Client: How does a small helical binder grip a site made largely of loops and helices, where greasy side chains lie among polar groups that are costly to strip of water? My target is a thioesterase from Chloroflexota.

Target sequence: MRYQRVSRSFVALHPRPIGVITFYGGQFFGQLPTTAYAHFLESLFEAGYSLMVVPFQFGFRHDLIAEQLLVERDTLRERLPLLAELPQAWVGHSVGCKYLALLEAFTDSATGKFVLPGMSLASATRTGILDEPSLLLAPDMSDTRDAVPFLPVVPRLLDQLGLGVRPSRAETQRLIEQDDLFGLTALISFDQDTIAGRAHESPEVSDVAWFLQTLEARTSYPVLHRELAGDHLEPVGIRYGDMVYSLRSASLLGSKSVPRAIEQTALEFLAELGRRRDRAPRRR

Starting minibinder: MVKAIFDLAKDSYYYDIKDDLSDFFEKNKDKITDKDKEIRKEILKEFDEWYNDENIDPLEFLQRY

Predicted starting complex, target first:
């Protein structure tokens, strides 16, 4: 697998592609995504997906970052038109999941247009995420507290100045609840994840639990969910020579990857979402 | 690799938030209250204390994201 730099992104073109995956990583590892997620992304490519691996900057205006990611998607499709002709799927990790959710939640379900709050539908020119598979790895709907968890007072003070995260966790939840989208969304969670939370916890404190509860109303099929062994950084697999450095192994330096279920589970879910997309829902 | 990612993340956090705060005060200088100025001072103090804290575990920091 070989990446080419296109615009601000890394693109891996499969010689016989079955689809295109757009990937957004977590807050810091998502700025170096081809290194930090090397093992996971290689598994997706070997299964037949071309990859659009998109880094993003740090910031609290998550709505504006989501819009910038959509502009980048369109730039990539303009430069490589064949990417737009293949089946589309989306994969996110941590805050990358919030950006995917915003891309879909800001999509007008009748027109497929992406519309930010305060923008008129008549001025909207870009398509959002409409009826395309999404796989959420340890989703984090980050508030200011969650974005700056090591500072005891700063999150409240940033919010008082209007400089905190927008949309907030609660605002993001309301946007998702108001929309009838997310029918092709799968979720992988981790049993040691104290950031995104676990499926058994209360939706008030676990973004995983909240998403699962919400997704049950959006599809006639069972929600695709599996909780795997690992922590919040289980999707990270840094390539070092012929070894994969795993943060989960509790080895601090250069241990070989323990056999991981995440790649197999992700591929199983992406295949099932593709089958569900191809089966048109019946109404009337 | 972890230490290098941690150093980049810590600097990005520190300088980006300070830049956002500076931009906010410049763009809104006609609306800034005395309370807002005290809030700015408290934010900068806590950020400087955190940035200079040499005891932060790199892996523990990165696991929060």

Consultant: It has to bury nonpolar surface without stranding those polar groups. Every structure and outcome here is a computed prediction, with no experiment to confirm it.

Client: What about the binder mutations A9Y, in helix 1, and Y65Q, at the tail?

Consultant: The start has no reliable placement, so its contacts are unknown. Computed binding is about unchanged, and the start remains the running best. Tyr9 meets target Phe28, and the backbone of Gln65 hydrogen-bonds to target Ser94, without evident benefit.

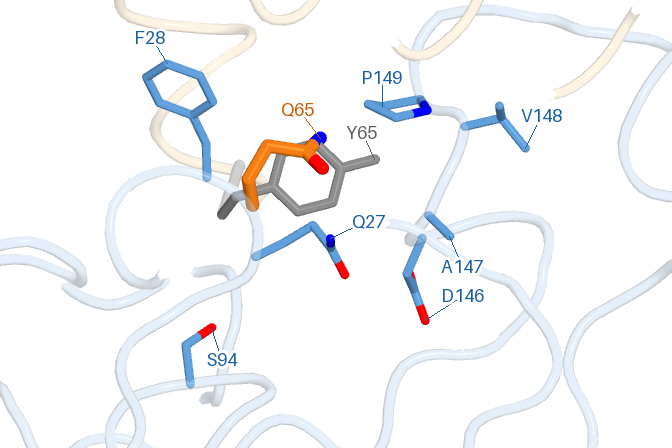
Y65Q, with the old side chain in gray, the new in orange, and target residues including Phe28, Ser94 and Pro149 in blue. Each close-up shows one of several predicted models, with close polar atoms joined by dashes; some don't hold up in repeat predictions, and the text doesn't count them.

Client: And D20N, in helix 1?

Consultant: Asp20 has no assignable partners. Predicted affinity is lower, so Asp stays. The variant's position is uncertain too, leaving the cost of removing this charge unexplained.

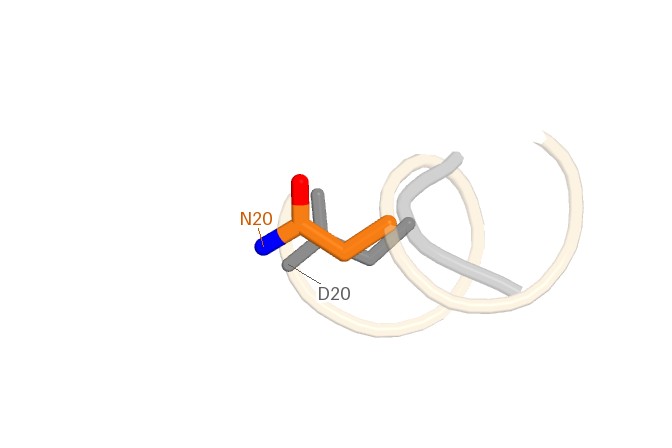
D20N, with the old binder laid onto the new pose and no target residue near enough to draw.

Client: What does E46F do in helix 2?

Consultant: The contacts of Glu46 are likewise unknown. Computed binding goes down, and Glu is retained. Without a dependable pose, there is no telling what the ring meets.

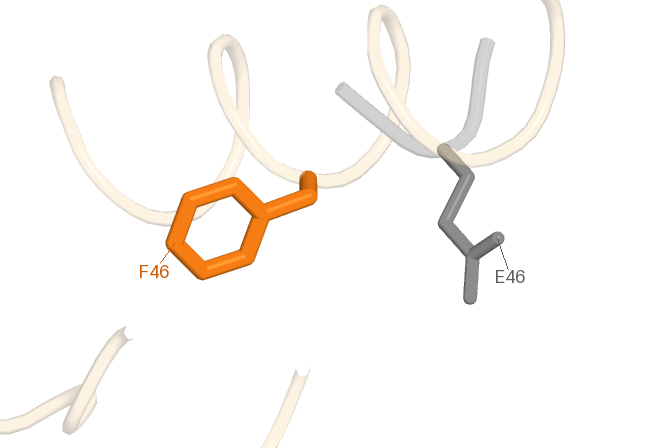
E46F, with the old binder overlaid on the new pose and no target residue within drawing range.

Client: How about I39V, in the same helix?

Consultant: Ile39 cannot be placed against the target either. Computed binding goes up, making this the running best. The binder settles with Val39 against target Leu157 and Leu161. A smaller side chain may ease that fit in this particular sequence.

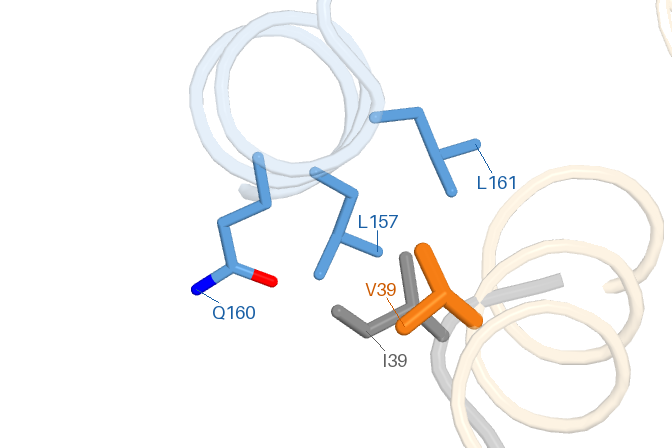
I39V beside target Leu157, Gln160 and Leu161.

Client: What happens with D16K?

Consultant: Asp16, in helix 1, rests on target Phe58. Predicted affinity is far lower, and the mutation is dropped. The binder loses its defined placement, perhaps because a long, positive side chain suits this spot poorly.

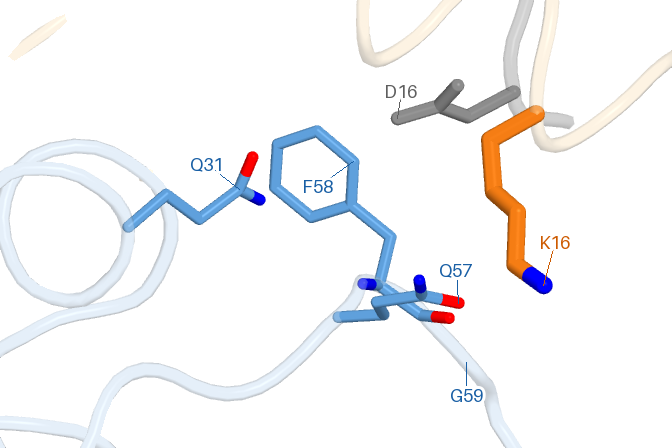
D16K near target Gln31, Phe58 and Gly59.

Client: And Y13I together with V39I?

Consultant: Tyr13, in helix 1, touches target Val148, Pro149 and Leu151, hydrogen-bonding to the backbone of the first two. Val39 contacts target Leu157 and Leu161. Computed binding goes down, so the running best stands. No clear pose emerges, and either the lost hydroxyl and ring or the restored Ile39 could be responsible.

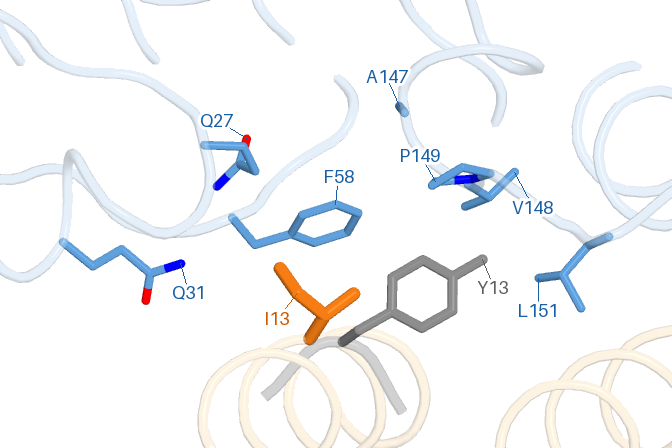
Y13I, with the variant laid onto the earlier pose, near target Phe58, Val148, Pro149 and Leu151.

Client: What about S12R with Y13F?

Consultant: Ser12, also in helix 1, lies against target Phe28, while Tyr13 holds the target loop at Val148 and Pro149. Predicted affinity is lower, and neither is kept. The binder sits differently, with Phe13 on target Phe28 and Phe29 and Arg12 lacking a consistent partner. Losing the hydrogen bonds may release the loop, or arginine's bulk may force the shift.

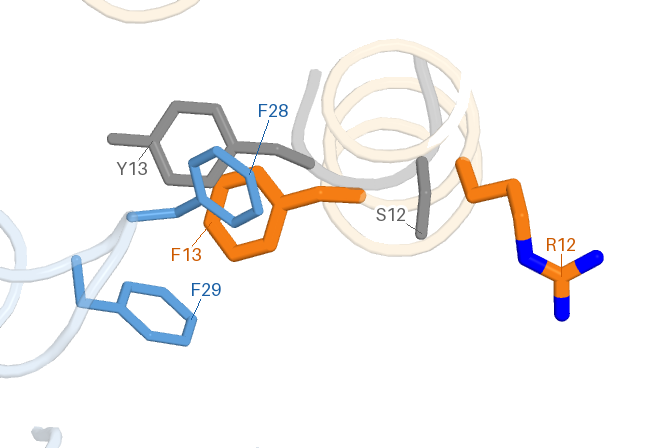
Y13F and S12R near target Phe28 and Phe29, with the old binder laid onto the new pose.

Client: How do A9L and Q63T fare?

Consultant: Ala9 touches target Phe28, and Gln63, in helix 3, meets target Asp231 and Leu233. Computed binding goes down sharply, and both are discarded. The variant has no trustworthy placement. Leucine might fit awkwardly, or the shorter, branched threonine might disturb its helix, but the effects cannot be separated.

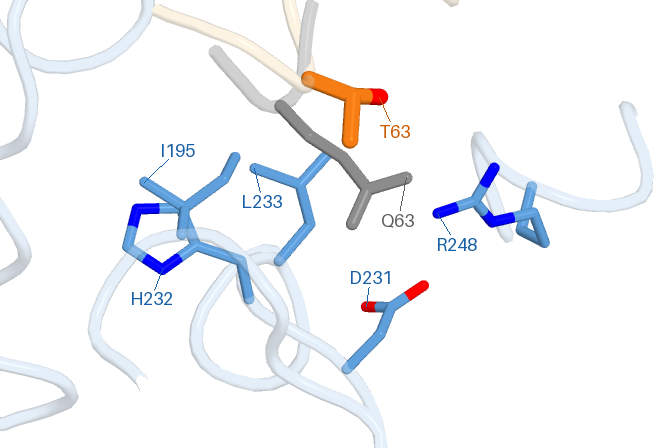
Q63T beside target Asp231, His232 and Leu233.

Client: And L62F with Y65L?

Consultant: Leu62, in helix 3, sits against target Phe28 and Phe29, and Tyr65 against target Gln27, Phe28 and Phe58. Predicted affinity is much lower, so the running best holds. The pose becomes uncertain. Both replacements are hydrophobic, which suggests that shape matters at one or both positions.

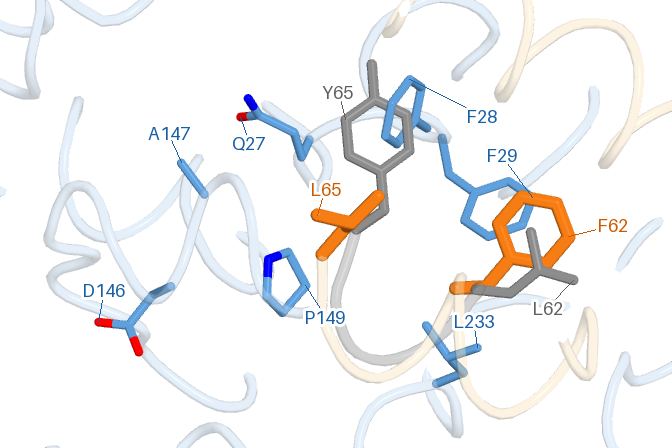
Y65L and L62F near target Gln27, Phe28, Phe29 and Pro149.

Client: What about D36Q and F47L, both in helix 2?

Consultant: Asp36 contacts target Leu161, and Phe47 covers target Leu151 and Val154. Computed binding goes up greatly, and both join the running best. Gln36 still meets Leu161, while Leu47 only grazes Leu151. Binder Met1 moves from target Tyr245 to Phe29, Thr35 and Ala36. Binder Ser12 leaves target Phe28, and Tyr13 loses its bond to target Val148. Removing a charge beside leucine may help, as may a smaller residue that lets the binder resettle, but neither mutation is isolated.

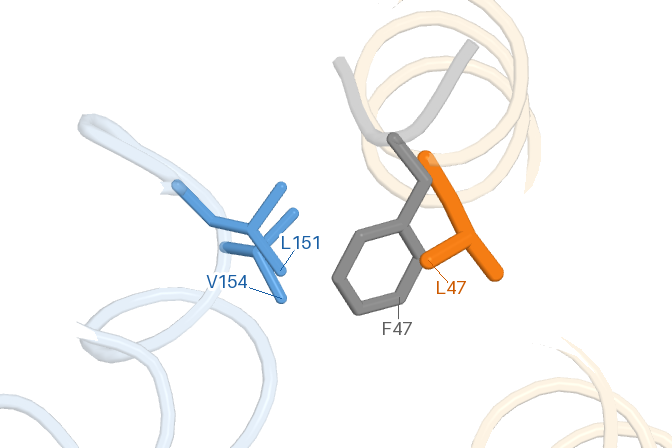
F47L beside target Leu151 and Val154.

Client: What do I5L and W50Y do?

Consultant: Ile5, in helix 1, nestles among target Phe28, Phe29 and Leu32. Trp50, in helix 2, touches target Leu151. Predicted affinity is lower, and the pair is dropped. Tyr50 reaches target Phe150 and Leu151, but Leu5 only skims the target, and binder Met1 slips back to target Tyr245. Looser packing at the start of the binder is a plausible cause, though W50Y may contribute.

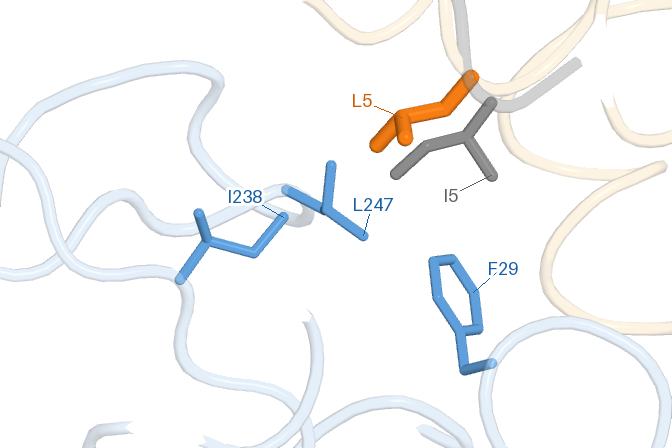
I5L near target Phe29, Ile238 and Leu247, with the old binder overlaid on the new pose.

Client: And E46W alone?

Consultant: Glu46 lies along target Leu151 through Val154 and hydrogen-bonds to the backbone of Val153 and Val154. Computed binding goes down steeply, so Glu stays. The variant finds no settled position. The carboxylate probably caps exposed backbone NH groups where a target helix begins, which tryptophan cannot do.

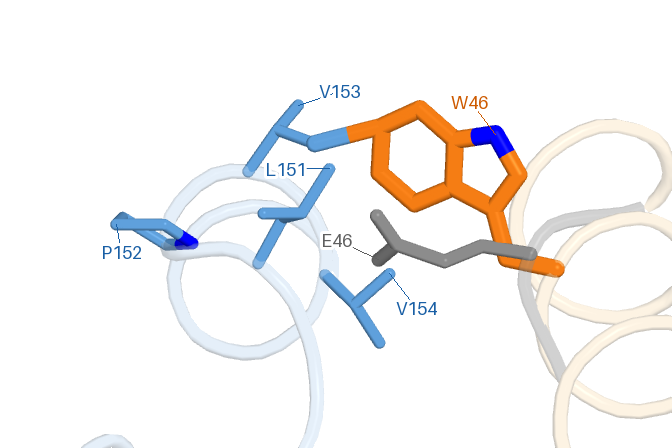
E46W beside target Leu151, Pro152, Val153 and Val154.

Client: What about L8T with E46Y?

Consultant: Leu8, in helix 1, touches target Gln31, and Glu46 makes those backbone bonds. Predicted affinity is far lower, and neither carries forward. Thr8 scarcely reaches Gln31, while Tyr46 touches target Val153 and Val154 without hydrogen bonds. Binder Tyr13 and Tyr65 gain contact with target Phe150, but binder Glu42 and Ile43 lose target Leu157 and Val154, respectively. A missing cap would fit all three aromatic replacements of Glu46, although L8T may add to the loss.

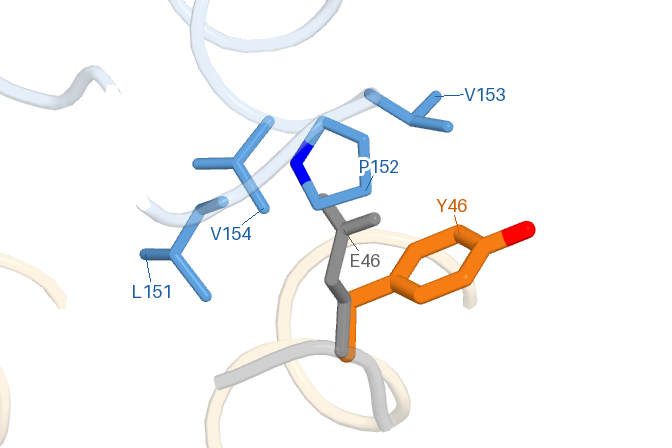
E46Y with target Leu151, Pro152, Val153 and Val154.

Client: How do Y13I and V39I fare on the present running best?

Consultant: Tyr13 now touches target Phe28, Phe58, Val148 and Leu151, and bonds to the backbone of Ala147. Val39 remains on target Leu157 and Leu161. Predicted affinity is much higher, giving a new running best. Ile13 keeps the contacts with Phe28, Phe58 and Val148, and Ile39 keeps both leucines. Binder Ile43 gains target Leu158, while Ser12 leaves target Phe58. This same pair lowers computed binding without D36Q and F47L, so those mutations probably seat the binder in a way that suits it.

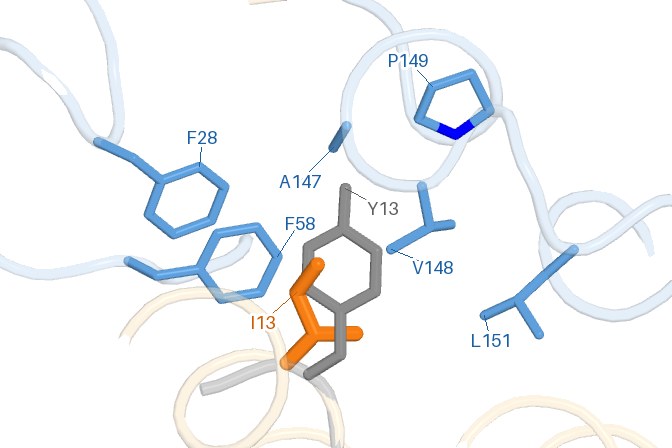
Y13I among target Phe28, Phe58, Ala147 and Val148.

Client: And D16Q with Y65F?

Consultant: Asp16 rests on target Phe58. Tyr65 touches target Gln27, Phe28, Ala147 and Pro149, bonding to the backbone of Ala147 and, through its own backbone, to Ser94. Computed binding holds about level, so the running best is unchanged. Gln16 adds target Gly59 and Phe60, while Phe65 loses Ala147 but keeps the Ser94 bond. Target Phe150 trades binder Arg64 for Trp50 and Ile56. Gains and losses may cancel.

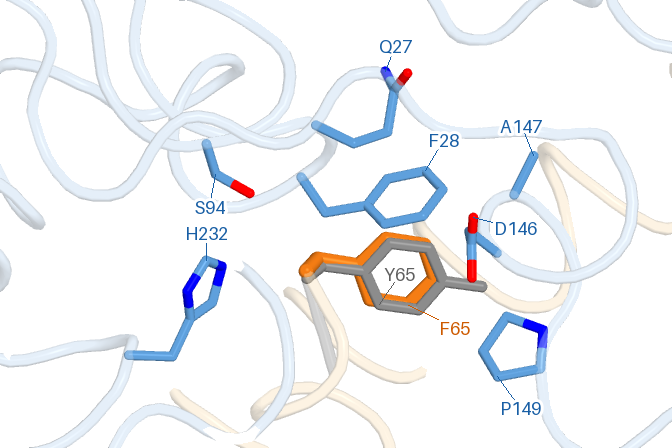
Y65F near target Gln27, Phe28, Ser94, Ala147 and Pro149.

Client: What does I5V do?

Consultant: Ile5 contacts target Phe28, Phe29 and Leu32. Predicted affinity is about the same, and Ile stays. Val5 loses Leu32 but retains both rings, suggesting that they are the more important partners.

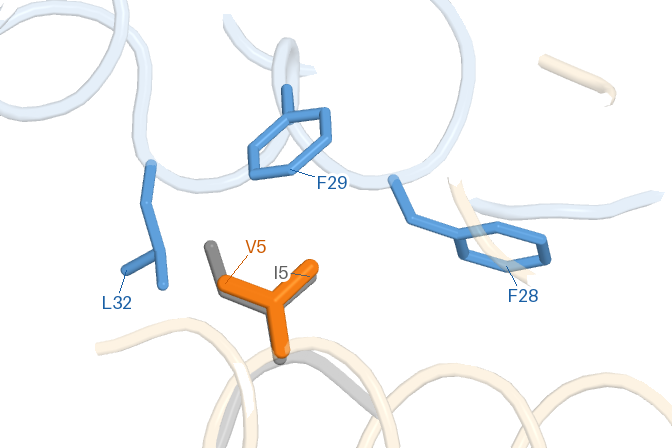
I5V beside target Phe28, Phe29 and Leu32.

Client: Which design is best overall?

Consultant: The one carrying Y13I, D36Q and F47L, with position 39 back at its original Ile. Its predicted affinity is far higher than the start's, and its interface is modelled with confidence.

Final sequence: MVKAIFDLAKDSIYYDIKDDLSDFFEKNKDKITDKQKEIRKEILKELDEWYNDENIDPLEFLQRY

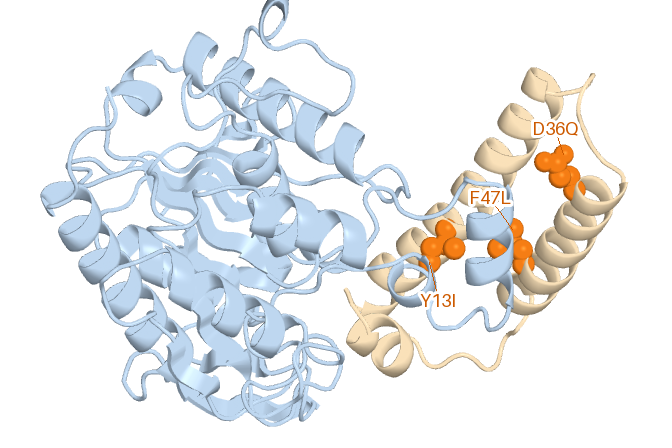
The whole final complex, with the target pale blue, the binder pale orange and side chains that differ from the start as orange spheres.

Client: So what does this target want from a binder?

Consultant: The predictions favor closely fitted hydrophobic side chains around a polar anchor. Binder Ile5, Ala9, Ile13 and Leu62 cover the target's aromatic patch of Phe28, Phe29 and Phe58, with valine also serving at position 5. Binder Ile39 and Ile43 lie along the target helix bearing Val154, Leu157, Leu158 and Leu161. Neutral Gln36 and aliphatic Leu47 are favored as a pair, and the pairing of Ile13 with Ile39 is favored only alongside them.

The anchor is binder Glu46, which accepts hydrogen bonds from the target backbone at Val153 and Val154. At the binder's tail, a ring at position 65 fits against target Phe28 and Pro149, though its hydroxyl appears dispensable.

The predictions argue against aromatics at binder position 46 and lysine at 16. They also disfavor the pairs A9L with Q63T, L62F with Y65L, S12R with Y13F, and I5L with W50Y, without showing which member bears the cost.